User: How does a binder cover a site where greasy side chains sit among charged ones that are costly to take out of water? That is the problem on this GIY-YIG domain-containing protein from Flavobacteriaceae, and the binder is a nanobody.

The target, possibly one domain of the full protein: MYFVYVLQSLKDGRLYKGMAEDVEERLIQHNRGENRSTKGFLPWKLVYSKGFTSRLEAREYEKYLKSGVGREFLRRIV

The starting nanobody: QVQLQESGGGLVQPGGSLRLSCAASGFTFRYSLMSWVRQAPGEGREWVSTIMYDIDLTYYADSVKGRFTIARDNVKNTLYLLMDSLKSDDTAVYYCARFDLSNNWTDYWGQGTQVTVSS

Structure prediction before any mutation:
């Protein structure tokens, strides 16, 4: 099972989009400062996730969320 | 059912101290990311502090850093906020919050406890 997830910084509200097999473990890693892209904006909370059985489908959905249309979708639900 | 109950608020003079408590039930407290959020009259919510589960990793908003301390007691399922050197700008309703990692972004909040700092 592959998850596409979105985090929101509690510090300034920015979003981070990623993919993982274990979102809870990955969020802990982010909040420990183990990810270069997110360590400057700790702490983070999970605001969205979606599961896929295919890694390829998850990667395509992650690309969608990073697009202009995907950002607009996230604005409505975050 | 998730329940969060804040207590310990009150009226205090500038420079004073308070300890807020949040009793938690209905979920696995020790595995939850717990936060304090406050709301001053006529304003939106402001994040105050967060503590990670089972690890003493703590985070603070710049406005409270060095003055407030977040803590948790995983035996009593209780979250704390120790507030020192209080200022009038700290006047707000303080909410205990749980941001559920496994529950599709459902945020849980208590009823809040009023903190008033006035001279």
């Amino acid at each position: 099972m592959y998850f596409v997830y979105v985090l929101q910084s509690l510090k300034d509200g920015r979003l981070y989009k990623g993919m993982a097999e274990d979102v809870e473990e990955r969020l802990i890693q982010h909040n420990r400062g183990e990810n270069r892209s997110t360590k400057g904006f700790l702490p983070w909370k999970l605001v969205y996730s979606k599961g896929f059985t295919s890694r390829l489908e998850a990667r395509e959905y992650e690309k969608y969320l990073k697009s202009g249309v995907g950002r607009e979708f996230l604005r409505r639900i975050v | 059912q998730v329940q969060l109950q804040e207590s310990g608020g009150g009226l205090v003079q500038p420079g004073g101290s308070l300890r807020l408590s949040c009793a938690a039930s209905g979920f696995t407290f020790r595995y939850s990311l717990m936060s304090w959020v406050r709301q001053a009259p006529g304003e939106g919510r402001e994040w105050v502090s967060t503590i990670m589960y089972d690890i003493d990793l703590t985070y603070y908003a710049d406005s409270v850093k060095g003055r407030f301390t977040i803590a948790r007691d995983n035996v009593k399922n209780t979250l704390y906020l120790l507030m020192d050197s209080l200022k009038s700008d700290d006047t707000a309703v303080y909410y205990c919050a749980r941001f559920d990692l496994s529950n599709n972004w459902t945020d849980y909040w208590g009823q809040g406890t009023q903190v008033t700092v006035s001279s």

Model: It has to match both shape and charge across helix, strand and loop. Every structure and binding outcome here comes from prediction, and none from measurement. Residues are numbered sequentially along each chain, without an antibody scheme. Each mutant is built on, and compared with, the best design so far, the incumbent.

User: The binder's Phe99, in CDR3, rests against target Leu10 and Lys45. Does F99L impair binding?

Model: Yes, predicted binding is impaired, so the starting design remains the incumbent. The mutant has no reliable placement on the target. Leucine is still hydrophobic, which suggests that the size and flat shape of the ring matter.

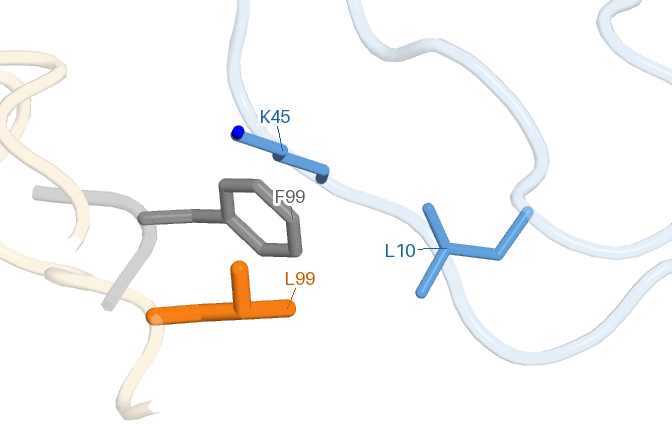
F99L beside target Leu10 and Lys45, with the old side chain gray, the new one orange and target residues blue. Only one of the repeated predictions is pictured each time, with dashes for its possible hydrogen bonds; the text goes by what most predictions agree on, which may be fewer bonds.

User: Trp105 in CDR3 lies on the target's strand at Val47 and Tyr48. Is binding worse or better with W105M?

Model: Neither; it is predicted to be about the same, and Trp105 stays. Methionine covers the same residues and reaches target Ser49. A flexible nonpolar chain can apparently stand in for the indole here.

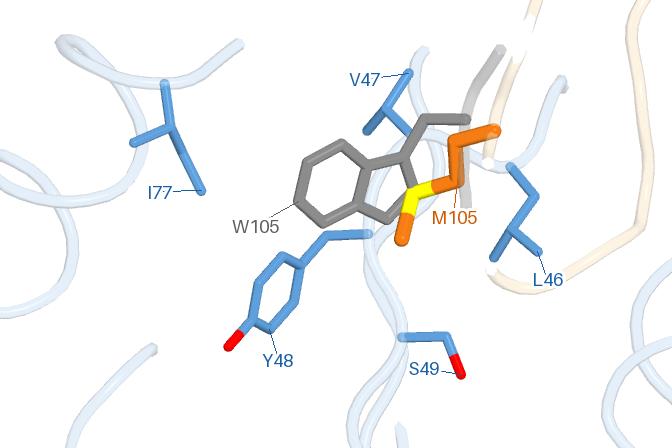
W105M with target Leu46, Val47, Tyr48, Ser49 and Ile77.

User: Leu57 in CDR2 leans on target Arg32. What is the verdict on L57K?

Model: Detrimental, by prediction, so leucine is kept. No dependable bound arrangement emerges. Leucine probably fits the hydrocarbon stretch of the arginine, whereas lysine changes that fit and brings a positive charge near another.

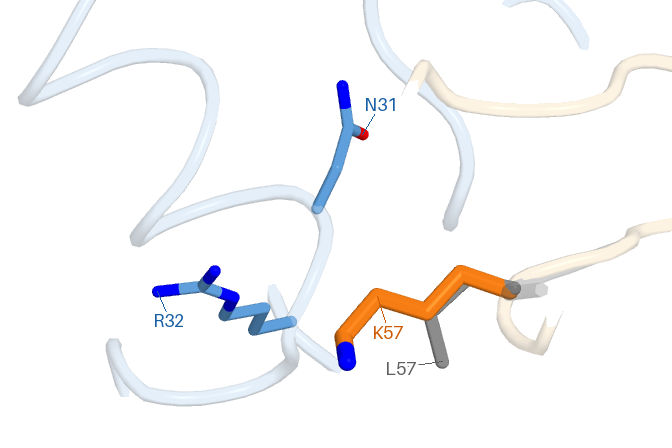
L57K laid onto the earlier design's pose, with target Asn31 and Arg32.

User: Met52 in CDR2 sits against Ile28 and Asn31 on a target helix. What is the expected outcome of M52H relative to the incumbent?

Model: Binding is likely impaired, and the mutation is dropped. The complex is too uncertain to read contacts from. A rigid, more polar imidazole may follow the helix surface less well than pliable methionine.

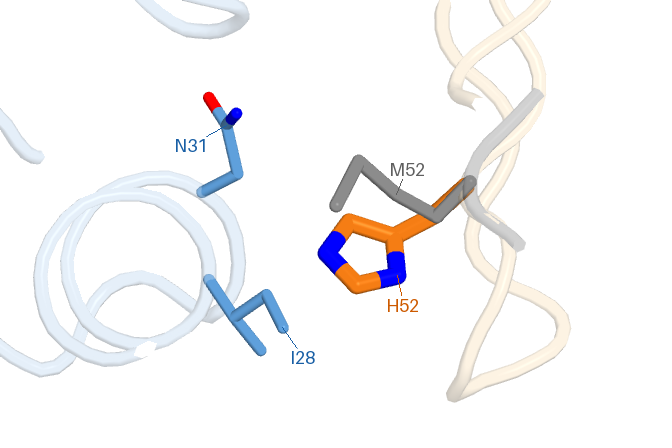
M52H superimposed on the earlier design's pose, with target Ile28 and Asn31.

User: Tyr59 in CDR2 hydrogen-bonds to the backbone of target Asn31 and lies against target Leu42 and Pro43. What happens to binding in the Y59M mutant?

Model: It likely goes down, so the incumbent holds. The mutant finds no convincing position on the target. Rings often stack well on proline, so losing this one may be the cost, though the mutation removes ring and hydroxyl together.

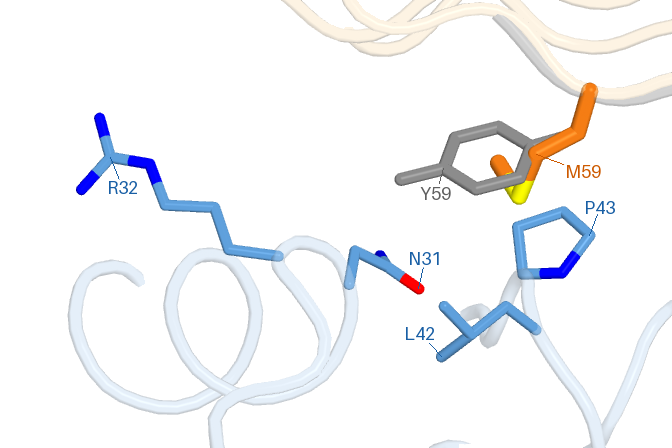
Y59M laid onto the earlier design's pose, with target Asn31, Arg32, Leu42 and Pro43.

User: Leu33 in CDR1 only grazes target Asn31 and Trp44. How would you describe the impact of L33V on binding?

Model: Negative, in the prediction, and Leu33 stays. The mutant's placement is uncertain, and such light contacts hardly explain why. Leucine may fill space or support neighboring loops in a way the shorter valine cannot.

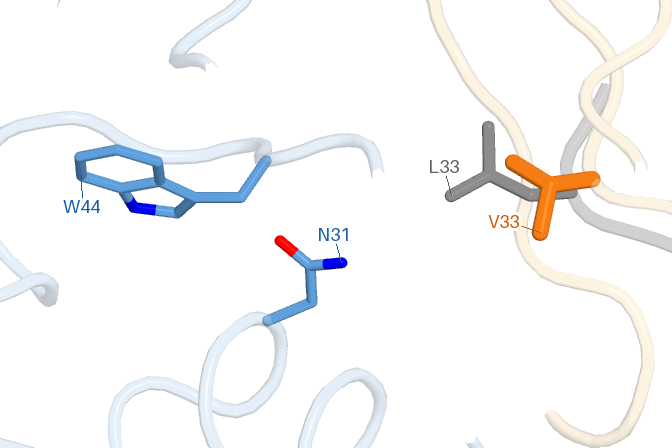
L33V with target Asn31 and Trp44.

User: Tyr31 in CDR1 makes no lasting contact with the target. Does Y31R impair binding?

Model: No, it improves predicted binding, and this mutant becomes the incumbent. Arg31 forms a salt bridge with target Glu24. Its long, positively charged side chain seems to turn an idle position into a partner for that helix's carboxylate.

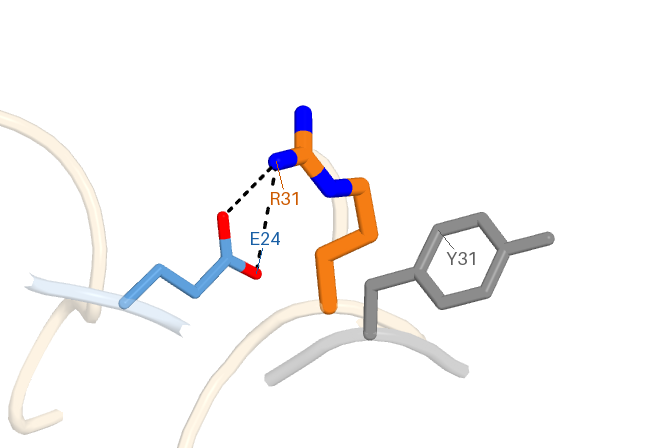
Y31R with target Glu24.

User: Back to the binder's Leu57, against target Arg32. Is binding worse or better with L57V?

Model: Worse, as modelled, so leucine stays. No trustworthy complex results. Valine adds no charge, so repulsion cannot account for both mutants at this position. The simpler inference is that the contact needs leucine's reach as well as its nonpolar character.

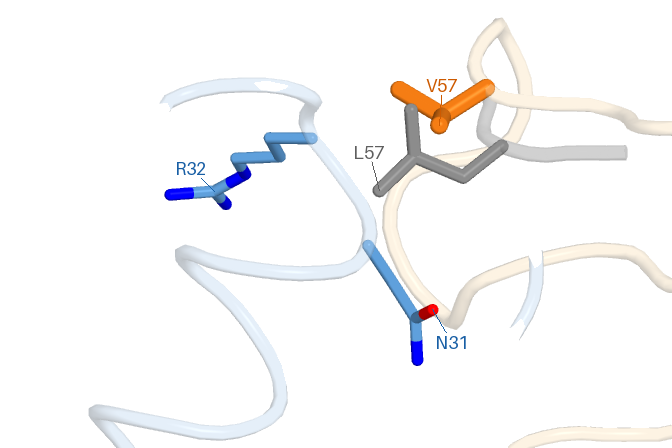
L57V with target Asn31 and Arg32.

User: What is the verdict on F99Y, which adds a hydroxyl to the binder ring touching target Leu10 and Lys45?

Model: Neutral, by prediction, and the incumbent keeps Phe99. Tyrosine holds the same contacts, while the binder's Thr50 picks up target Leu10. The six-membered ring appears to do the work, with room for a hydroxyl but no clear reward for it.

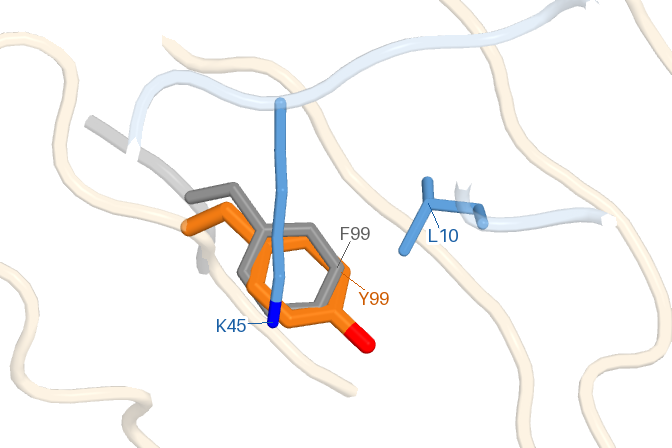
F99Y with target Leu10 and Lys45.

User: The binder's Tyr59 now lies against target Asn31, Leu42 and Pro43, still hydrogen-bonded to the Asn31 backbone. What outcome is expected for Y59F relative to the incumbent?

Model: Predicted binding is improved, and Y59F is carried forward. Phenylalanine gives up the hydrogen bond but keeps the packing. Elsewhere, the binder's Asn103 gains contact with target Phe3 and a hydrogen bond to target Ser49. Taken with Y59M, this points to the ring as the useful part. The hydroxyl's bond may not repay the cost of shedding water.

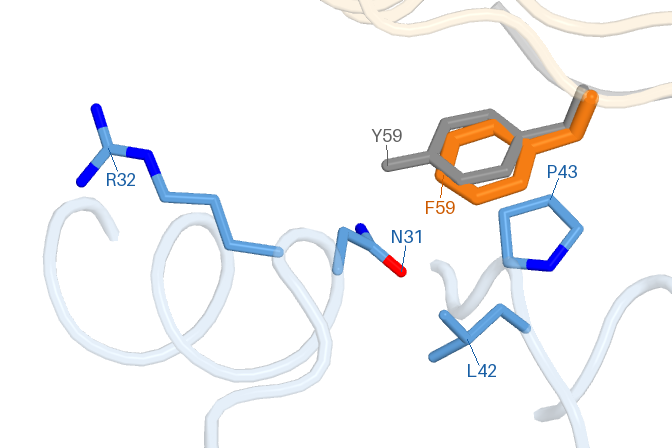
Y59F with target Asn31, Arg32, Leu42 and Pro43.

User: F99Q puts an amide where the binder's ring meets target Leu10 and Lys45. What happens to binding?

Model: It is expected to go down, so Phe99 remains. Glutamine still touches Lys45 and hydrogen-bonds to the backbone of target Leu46, but it leaves Leu10. The binder's Asn103 also loses its hold on target Phe3 and Ser49. The new polar bond apparently cannot make up for the lost packing.

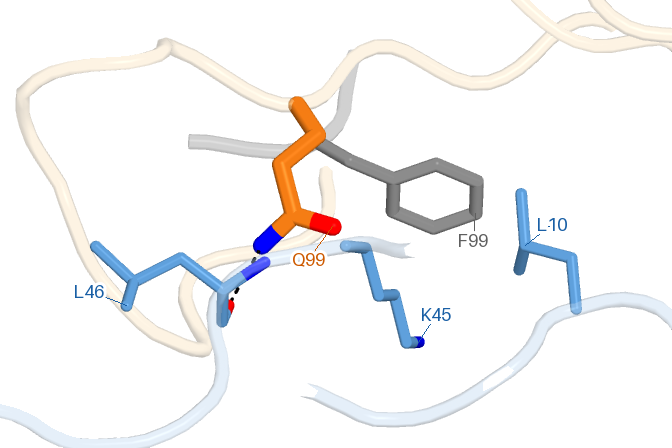
F99Q with target Leu10, Lys45 and Leu46.

User: Asp107 in CDR3 forms a salt bridge with target Lys45. How would you describe the impact of D107E?

Model: Positive for predicted binding, making this the new incumbent. Glutamate keeps the salt bridge, and the binder's Trp105 gains contact with target Leu46. The extra methylene may let the charges pair while the loop settles more comfortably on the strand.

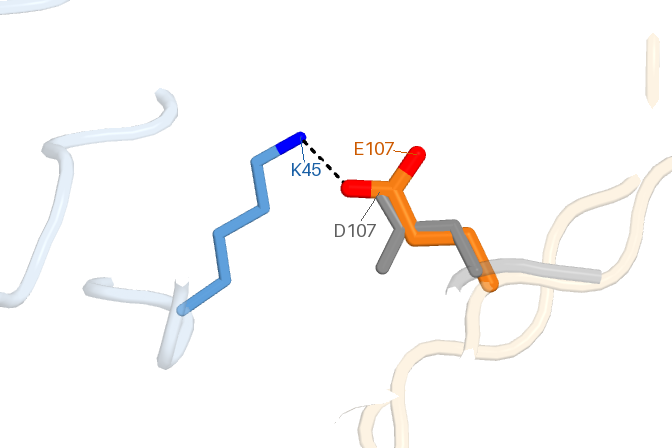
D107E with target Lys45.

User: F99W enlarges the binder's ring next to target Leu10 and Lys45. Does it impair binding?

Model: Yes, computed binding is impaired, and phenylalanine is retained. Tryptophan touches both residues, but the binder's framework Trp47 loses target Lys11, and its Trp105 loses a contact the incumbent makes with target Ser49. The bulkier indole may nudge the surfaces apart. Across the mutants here, a six-membered aromatic ring looks like the best fit.

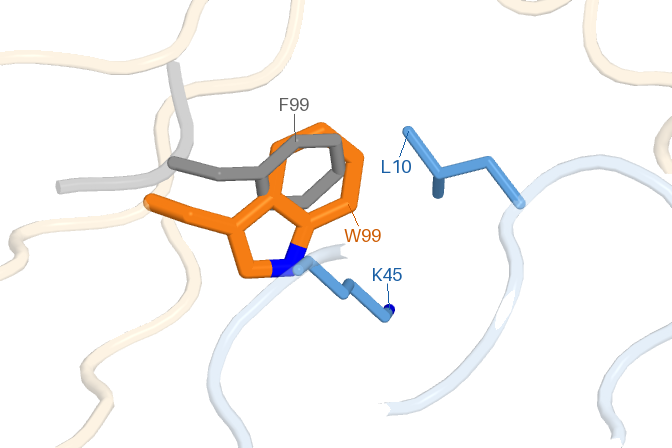
F99W with target Leu10 and Lys45.

User: Leu101 in CDR3 nestles against target Glu24 and Leu27. Is binding worse or better with L101K?

Model: Far worse, in the prediction, so the incumbent stands. Lysine makes a salt bridge with Glu24 but gives up leucine's packing, including that on Leu27. The position probably needs nonpolar bulk, and since the incumbent's Arg31 already pairs with Glu24, another positive charge may add little.

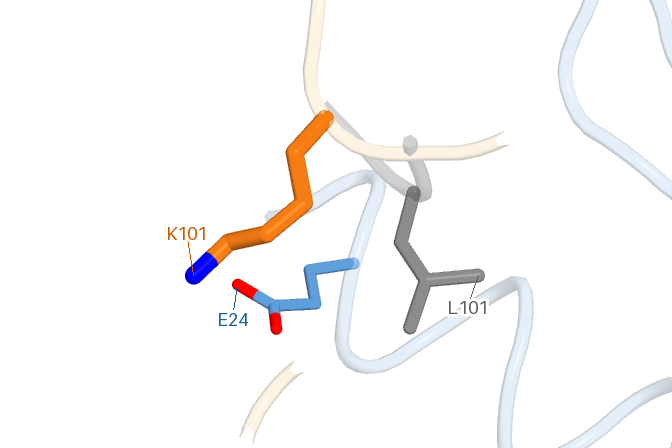
L101K with target Glu24, the old binder laid onto the new pose.

User: Tyr53 in CDR2 touches target Ile28 in the starting design but has no consistent contact in the incumbent. Ser102 in CDR3 just brushes target Leu46. What is the verdict on Y53L and S102G together?

Model: Beneficial, by prediction, and both are carried forward. Leu53 has no settled target partner either, and Gly102 still only skims Leu46. The binder's Asp54 now lies near target Glu24, a normally unfavorable meeting of like charges. The contacts do not explain the gain, and neither mutation can be credited alone.

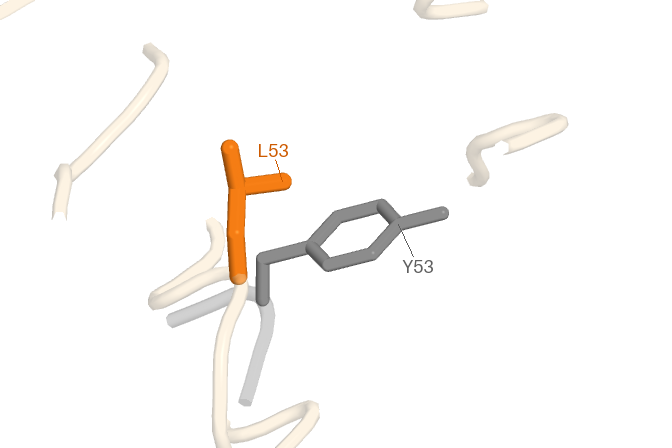
Y53L, with no target residue close enough to be drawn.

User: Asp100 in CDR3 makes only glancing contact with target Leu46. What is the expected outcome of D100F relative to the incumbent?

Model: Modelled binding is improved, and the mutant takes over as incumbent. Phe100 itself has no persistent target contact. The binder's Asn103 gains packing against target Val23 and recovers its hydrogen bond to target Ser49, which the previous incumbent lacks. Meanwhile, binder Thr50 loses target Leu10, and binder Leu101 loses target Glu24. The benefit is probably indirect, perhaps through a change in how CDR3 sits.

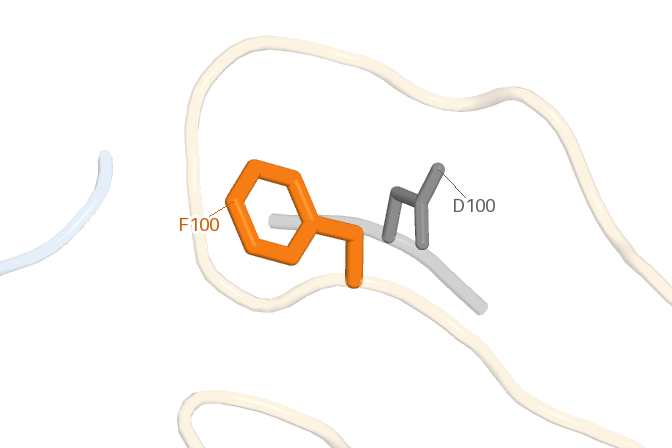
D100F, with no target residue near enough to be shown.

User: Which design comes out best overall?

Model: The one carrying Y31R, Y53L, Y59F, D100F, S102G and D107E. It is predicted to bind far better than the starting nanobody, and its interface is modelled with confidence.

Its sequence: QVQLQESGGGLVQPGGSLRLSCAASGFTFRRSLMSWVRQAPGEGREWVSTIMLDIDLTFYADSVKGRFTIARDNVKNTLYLLMDSLKSDDTAVYYCARFFLGNNWTEYWGQGTQVTVSS

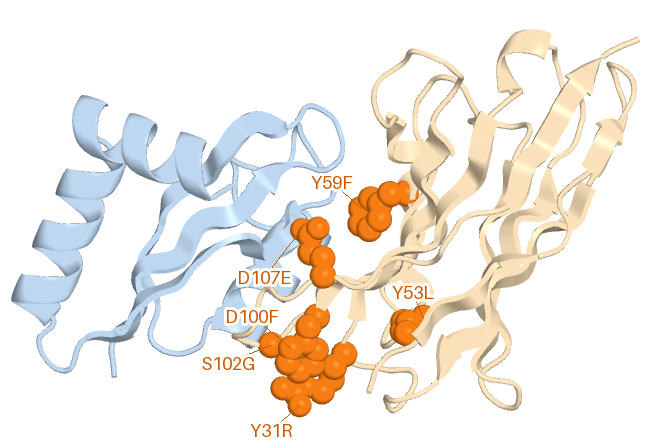
The whole final complex, with the target pale blue, the binder pale orange and side chains that differ from the start as orange spheres.

User: What does this target want from a binder?

Model: The predictions favor well-fitted nonpolar packing, supported by salt bridges. They prefer a six-membered aromatic ring at binder position 99, against target Leu10 and Lys45, and phenylalanine at position 59, against target Asn31, Leu42 and Pro43. The binder's Trp47 and Thr50 also cover that proline, though no mutant tests them.

Along the target's helix, they favor binder Met52 on Ile28 and Asn31, binder Leu57 on Arg32, and especially binder Leu101 on Leu27. On the strand from target Leu46 to Ser49, binder Trp105 serves, with methionine comparable in the starting background. The preferred charges are binder Arg31 for target Glu24 and binder Glu107 for target Lys45. Positions with little direct contact also count: the binder's Phe100 is favored over aspartate, and its Leu33, which ends up against target Lys45, over valine.

The predictions argue against leucine, glutamine or tryptophan at binder position 99, methionine at 59, histidine at 52, valine at 57, and lysine at 57 or 101. Where a mutant trades nonpolar packing for a new hydrogen bond or salt bridge, predicted binding falls, so polar contacts look best added where they cost no packing.